# Design review: a minibinder against rice thioredoxin Y

The target is the thioredoxin domain of chloroplastic thioredoxin Y from Oryza sativa subsp. japonica.

Target sequence: VQAKKQTFSSFDELLEKSEKPVLVDFYATWCGPCQYMVPILQEVSEKLGDKIQVVKIDTEKYTSIANRYQIEALPTFIIFKNGKPCHRFEGALPANQLIQQIESALE

Starting binder: GEESRRERRRFLRRYRRFQRENRDFYLERRRRLANNDGDGVHVVRRNGIIVIIPDDDDDEMDPEAREAYRRFYYRFMELMQIYERLARQ

Here is the predicted structure of the unmutated complex.
Amino acid sequence: VQAKKQTFSSFDELLEKSEKPVLVDFYATWCGPCQYMVPILQEVSEKLGDKIQVVKIDTEKYTSIANRYQIEALPTFIIFKNGKPCHRFEGALPANQLIQQIESALE
Amino acid sequence: GEESRRERRRFLRRYRRFQRENRDFYLERRRRLANNDGDGVHVVRRNGIIVIIPDDDDDEMDPEAREAYRRFYYRFMELMQIYERLARQ
């Protein structure tokens, strides 16, 4: 399956142009809990994709963005509405708990 | 019972220790990494998820990252097995 590539001038532009709230997963490749979340995020994207856009960003490849949002533990999740952060939590969660976090933030 | 409460306390101590060590490793490693100067991001959509692509798409884990993966992955998976067993009680 060929992935579509798109370029944004900045991370802020990506967040602002999203038509729905964005859940950003700040991760690193070596992070075990982050890898645990991979199938969970796929399940969430399938179940809630009409309500939220899941975005993943590697904090070790995008260190300036990680510093800007003060990422100090992995994984860190931040939910953005209209380009602004509105909810933040750290650590791996089972799918049902992650869904609860998202639904609470979207209320 | 009392045994179940002891198991939960032991699990919590192990989990908090894991979190501290994982956080300490991440922060120390991050301190050593150079900042990314660019603002632009390239993305691909994969199964409904947007993945922001690193500048080097063929990035391999360096030896320190591979050791961290082995060190923290198995410990986390063991903790999650314990967590799931305790949640079923």

The structures and binding effects described here may be plausible, but all are computed rather than measured.

## Mutant 1

Arg30Gly/Ile49Val/Ile52Lys in the binder ranks far worse than the start, which remains the working design. Originally, Arg30 hydrogen-bonds to target Asn67 and the Ile71 backbone, Ile49 lies against target Leu41 and Val54, and Ile52 meets a hydrophobic patch including target Phe11, Leu14 and Ile57. A charge in that patch could be costly, but the mutant cannot be placed reliably, and no single change can be blamed.

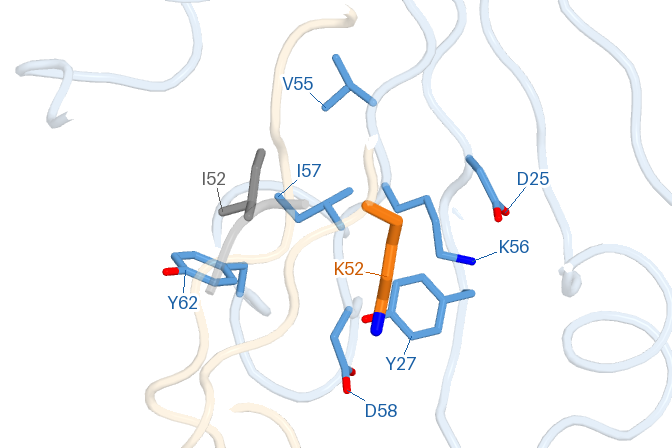
Ile52Lys overlaid on the earlier pose, with the old side chain gray, the new one orange, and target residues including Val55, Ile57 and Tyr62 blue. Dashes in these pictures mark polar contacts in a single prediction; the text goes by what most predictions agree on, which may be fewer bonds.

## Mutant 2

Met80Ile is predicted to be tolerated, without gain, and is not kept. Either side chain rests on target Tyr36 from the binder's second helix, suggesting some freedom in the shape of this hydrophobic contact.

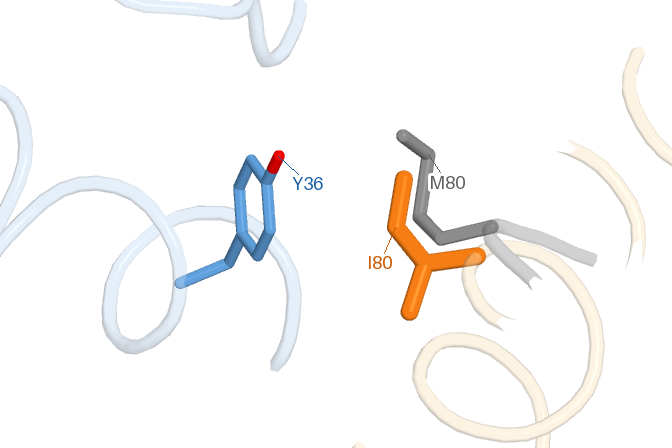
Met80Ile beside target Tyr36.

## Mutant 3

Leu27Phe/Asp55Glu/Asp59Ser leaves predicted binding unchanged and is set aside. Leu27, in the first helix, touches target Glu72, whereas phenylalanine finds no lasting partner. Binder loop positions 55 and 59 make no consistent target contact before or after.

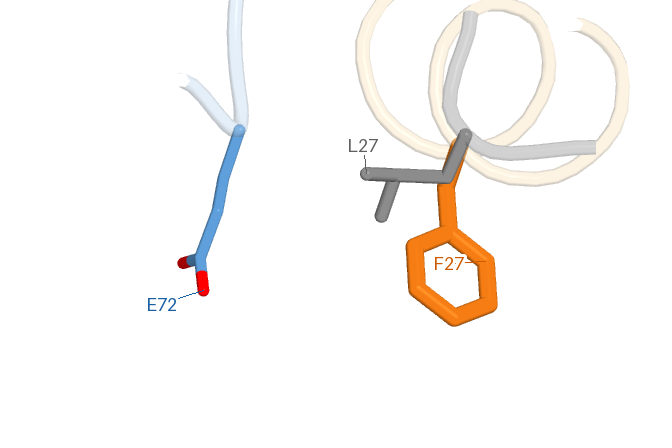
Leu27Phe near target Glu72.

## Mutant 4

Asn36Val/Gly40Ser/His42Leu scores level with the working design and is dropped. Val36 gives up loop hydrogen bonds to target Lys61, Thr63 and Ser64, while Ser40 keeps the backbone bond to target Ser9 and adds packing there. On the first strand, Leu42 trades a hydrogen bond to target Thr7 for contact with target Lys5. The lost bonds may be dispensable or offset by the new packing.

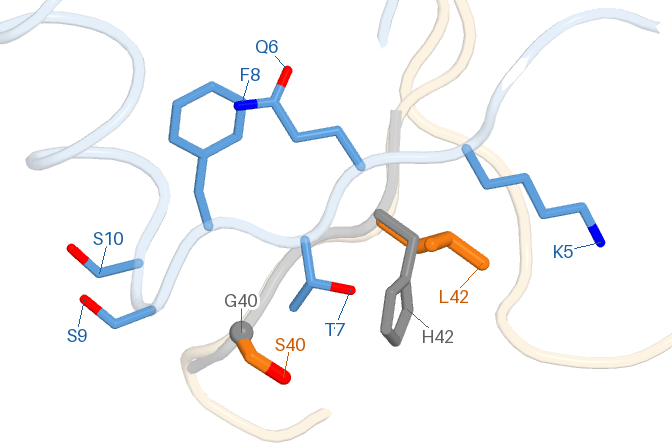
Gly40Ser/His42Leu along target residues Lys5 to Ser10.

## Mutant 5

Tyr69His ranks about the same, so tyrosine stays. Both rings lie against target Trp30 from the second helix, and the smaller one apparently suffices.

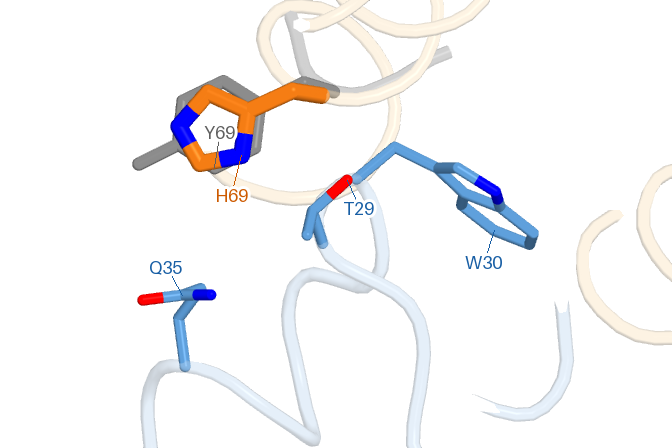
Tyr69His with target Thr29, Trp30 and Gln35.

## Mutant 6

Phe76Arg is predicted to be damaging and is rejected. Phe76, in the second helix, covers target Pro33, Tyr36 and Ala92. Arginine no longer reaches the alanine, and this largely nonpolar surface probably suits an aromatic ring better than a flexible, charged chain. A new salt bridge from binder Arg23 to target Glu90 does not rescue the mutant.

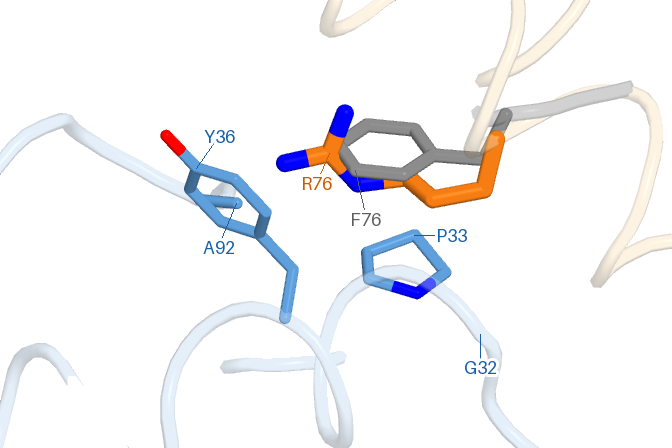
Phe76Arg among target Gly32, Pro33, Tyr36 and Ala92.

## Mutant 7

Ile50Leu/Ile52Ala ranks better and becomes the working design. Both positions lie on the second strand and keep their backbone pairing with the target strand at Val54 and Lys56. Leu50 touches target Gln53 and Val55, as isoleucine does. Ala52 retains target Tyr62 but withdraws from target Phe11, Leu14, Val55 and Ile57.

Lost packing does not itself explain a gain. Less bulk may let the binder settle differently, and new contacts do appear, including a salt bridge from binder Asp55 to target Lys5. Neither change can take sole credit.

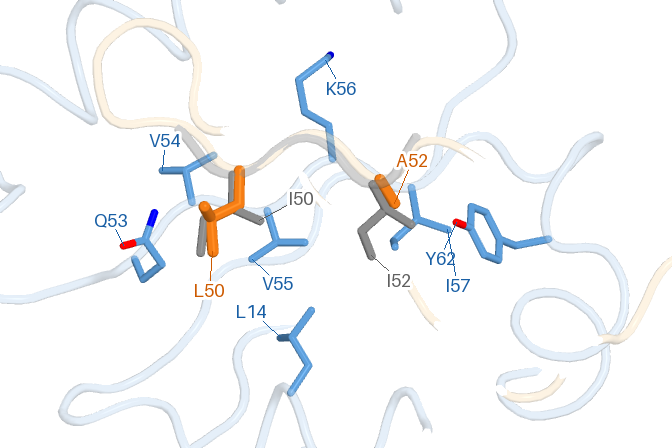
Ile50Leu/Ile52Ala with target Leu14, Gln53 to Ile57, and Tyr62.

## Mutant 8

With Arg30Lys/Ala34Thr, predicted binding is unchanged, and neither change is kept. In the working design, Arg30 hydrogen-bonds to target Asn67 and the Thr63 backbone. Lysine, also a long, positive donor, bonds to the backbone of target Ile71 instead. Thr34 loses only alanine's marginal contact with target Thr63.

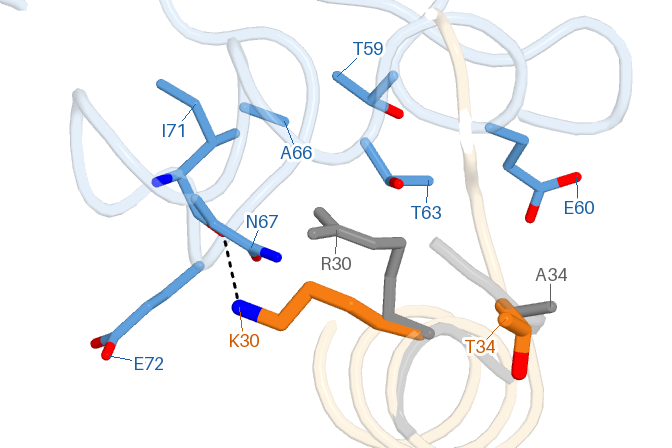
Arg30Lys/Ala34Thr near target Thr63, Asn67 and Ile71.

## Mutant 9

Leu50Tyr is equivalent by the score, and leucine stays. Tyrosine preserves both the backbone pairing and the packing against target Gln53 and Val55, so this strand position seems to have room for a ring without rewarding it.

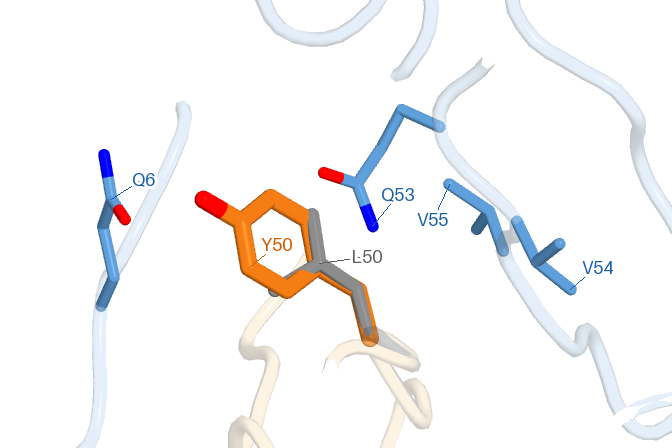
Leu50Tyr with target Gln6, Gln53, Val54 and Val55.

## Mutant 10

Phe25Leu/Ala34Pro/Asn35Glu scores above the working design and replaces it. Leu25 maintains the contact with target Trp30. In the loop after the first helix, glancing contacts become hydrogen bonds, from the Pro34 backbone to target Thr63 and from Glu35 to target Asn67. Binder Asn36 also gains a bond to the backbone of target Ser64. Proline may hold the loop in a suitable shape, although the changes are not tested separately.

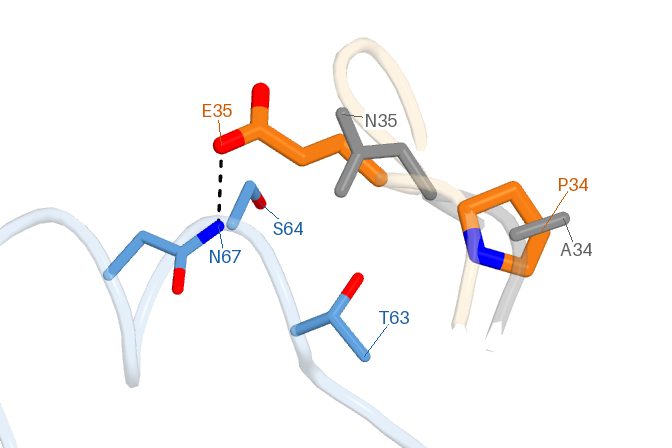
Ala34Pro/Asn35Glu beside target Thr63, Ser64 and Asn67.

## Mutant 11

Asn22Gln/Leu25Tyr/Arg30Leu ranks no differently and is not adopted. Where Asn22 only grazes the target, Gln22 packs against target Trp30, Cys31 and Pro33 and bonds to the backbone of target Gly32 and Leu74. Tyr25 stays on target Trp30, while Leu30 cannot make arginine's hydrogen bonds to target Thr63 and Asn67. Gains and losses along the first helix may cancel.

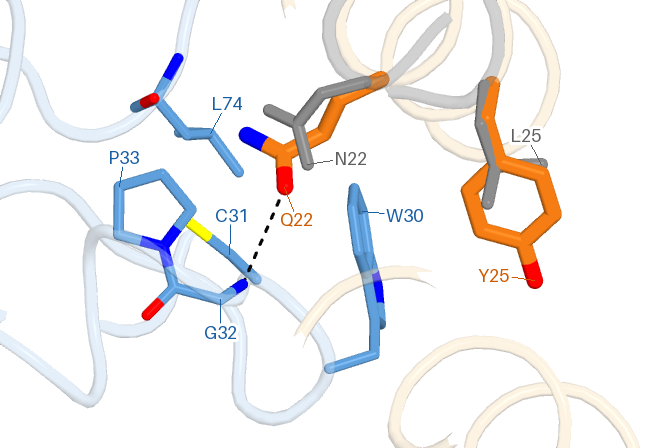
Asn22Gln/Leu25Tyr with target Trp30 to Pro33 and Leu74.

## Mutant 12

Asn22Gln alone improves predicted binding and is carried forward. Glutamine packs against target Trp30 and Cys31 and hydrogen-bonds to the backbone of target Gly32, its extra methylene presumably supplying the reach that asparagine lacks. Binder Tyr26 also gains a bond to target Thr59. The result suggests that Leu25Tyr, Arg30Leu or both mask this benefit in the previous mutant.

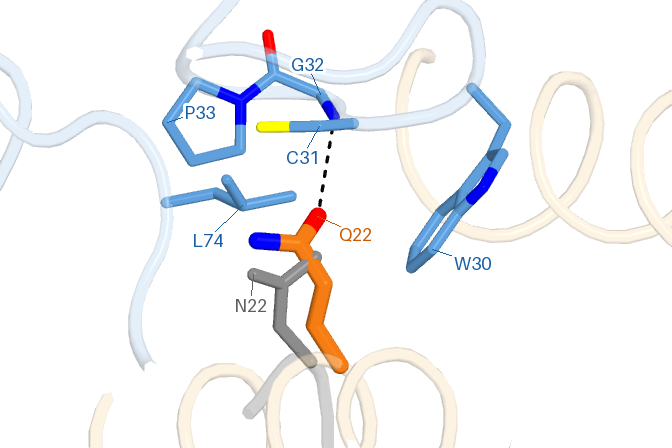
Asn22Gln with target Trp30, Cys31, Gly32, Pro33 and Leu74.

## Mutant 13

Asp24Arg/Pro63Ala is predicted to be tolerated but is not retained. Neither helical position steadily engages the target before or after, which may be why even a charge reversal matters little.

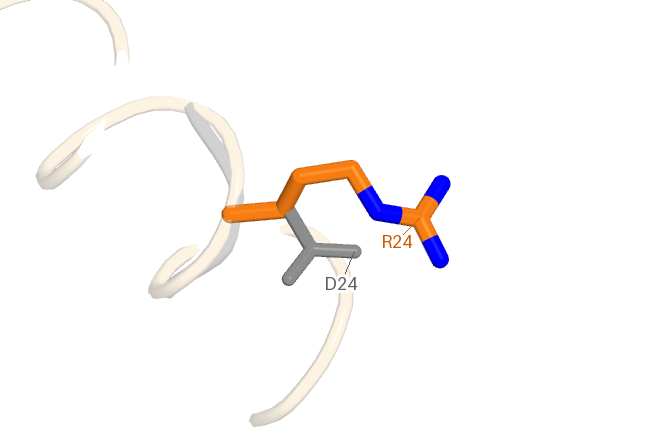
Asp24Arg, with no target residue near enough to draw.

## Mutant 14

Ile53Leu scores alongside the working design, which stands. This loop residue bonds to target Tyr62 through its own backbone, and does so with either side chain.

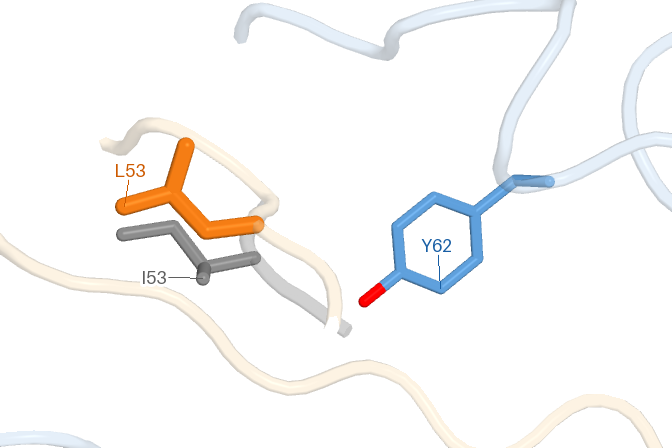
Ile53Leu beside target Tyr62.

## Mutant 15

His42Gln makes no clear difference to predicted binding, so histidine remains. Like leucine earlier, glutamine loses the hydrogen bond to target Thr7 and leans on target Lys5. That bond therefore looks optional.

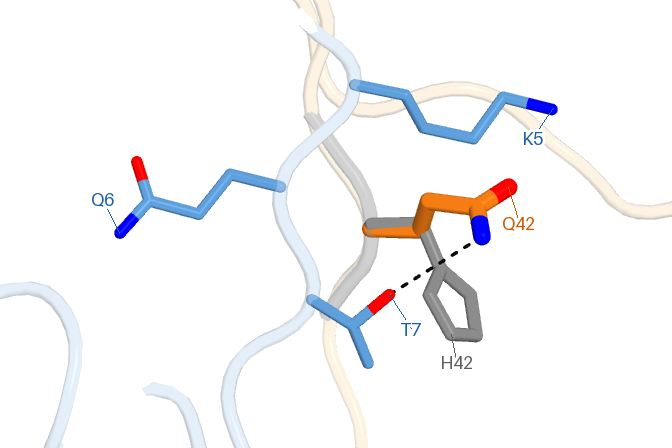
His42Gln near target Lys5, Gln6 and Thr7.

## Mutant 16

Ala52Val ranks about equal, and alanine stays. Valine keeps the backbone bond to target Lys56 and the contact with target Tyr62, and also reaches target Ile57. The modest extra bulk seems to fit, but brings no predicted benefit.

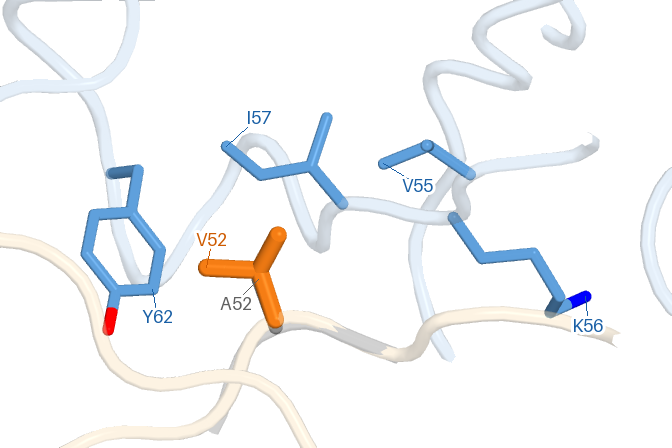
Ala52Val with target Val55, Lys56, Ile57 and Tyr62.

## Mutant 17

Asn36His is neutral by the score and is not taken up. Asn36 makes a web of hydrogen bonds with target Lys61, Thr63 and Ser64, of which histidine keeps only the link to the lysine's backbone. The contacts do not explain why this costs so little.

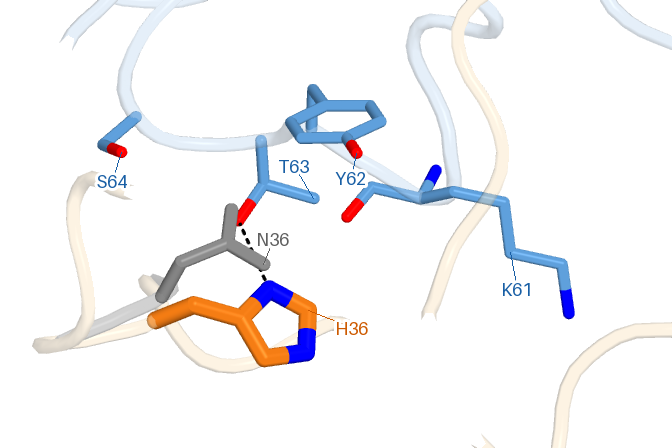
Asn36His beside target Lys61 to Ser64.

## Mutant 18

Gln22Ser/Glu35Gln/Ala52Ile is inferior by the score and is discarded. The short Ser22 loses target Cys31 and Gly32 and only brushes target Trp30. Binder Gln35 keeps the bond to target Asn67 and adds target Ser64, while Ile52 returns to the patch around target Phe11 and Leu14. Lost reach at position 22 and excess bulk at 52 both fit the earlier mutants, but cannot be separated here.

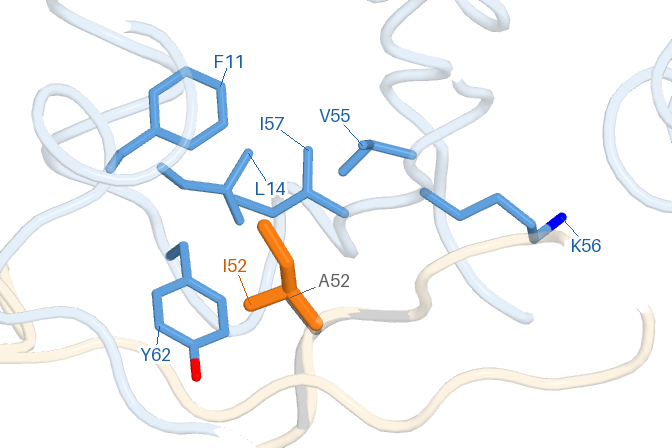
Ala52Ile among target Phe11, Leu14, Val55, Ile57 and Tyr62.

## Mutant 19

Arg30Glu/Val41Leu/Val44Ala scores far below the working design and is rejected. Beforehand, Arg30 bonds to target Asn67 and the Ile71 backbone, Val41 pairs with target Phe8 and touches target Phe11, and Val44 rests on target Lys5. Glutamate cannot replace arginine as a donor, and the other changes might disturb the first strand. With no dependable model of the bound mutant, the cause remains open.

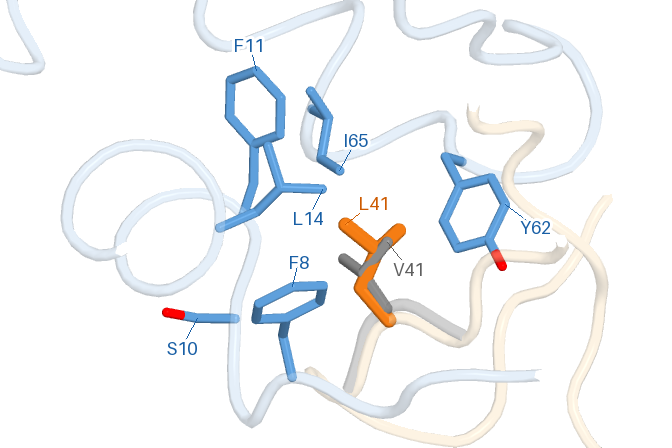
Val41Leu near target Phe8, Phe11, Leu14 and Tyr62.

## The final design and what the target favors

The best design is mutant 12, which carries Asn22Gln/Phe25Leu/Ala34Pro/Asn35Glu/Ile50Leu/Ile52Ala. It ranks far better than the start, and its interface is predicted with confidence.

Final binder: GEESRRERRRFLRRYRRFQREQRDLYLERRRRLPENDGDGVHVVRRNGILVAIPDDDDDEMDPEAREAYRRFYYRFMELMQIYERLARQ

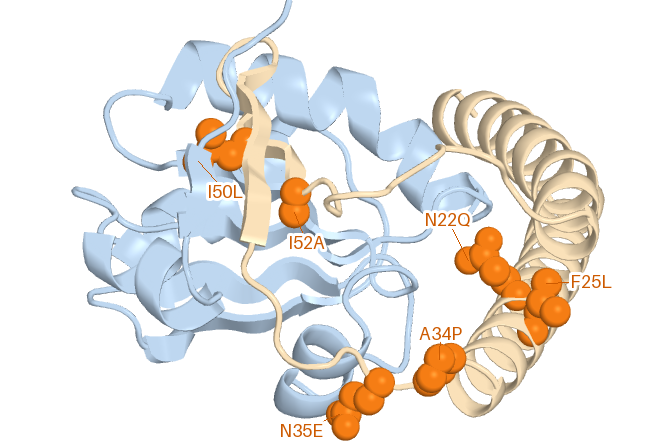
The final complex, with the target pale blue, the binder pale orange, and side chains that differ from the start as orange spheres.

The predictions favor a binder whose helices cover target Trp30, Pro33 and Tyr36 with hydrophobic side chains, here including Phe18, Leu25, Tyr26, Tyr69, Phe76 and Met80. Binder position 76 prefers phenylalanine to arginine, while 69 and 80 accept similar substitutes. Glutamine at 22, long enough to reach the backbone of target Gly32, is the only change predicted to be advantageous on its own.

The favored strands pair through their backbones, binder 41 and 43 with target Phe8 and Gln6, and binder 50 and 52 with target Val54 and Lys56. Leucine or tyrosine suits position 50, and a small nonpolar residue, alanine or valine, suits 52. In the loop facing target Thr63 and Asn67, Pro34 and Glu35 are favored as a set with Leu25. Binder positions 36 and 42 are more permissive than their hydrogen bonds suggest.

The predictions argue against arginine at binder position 76 and, less certainly because they appear only in combinations, against serine at 22, lysine or isoleucine at 52, and glycine or glutamate at 30. Arginine is the best-supported choice at 30, although mutants carrying lysine or leucine there hold their rank.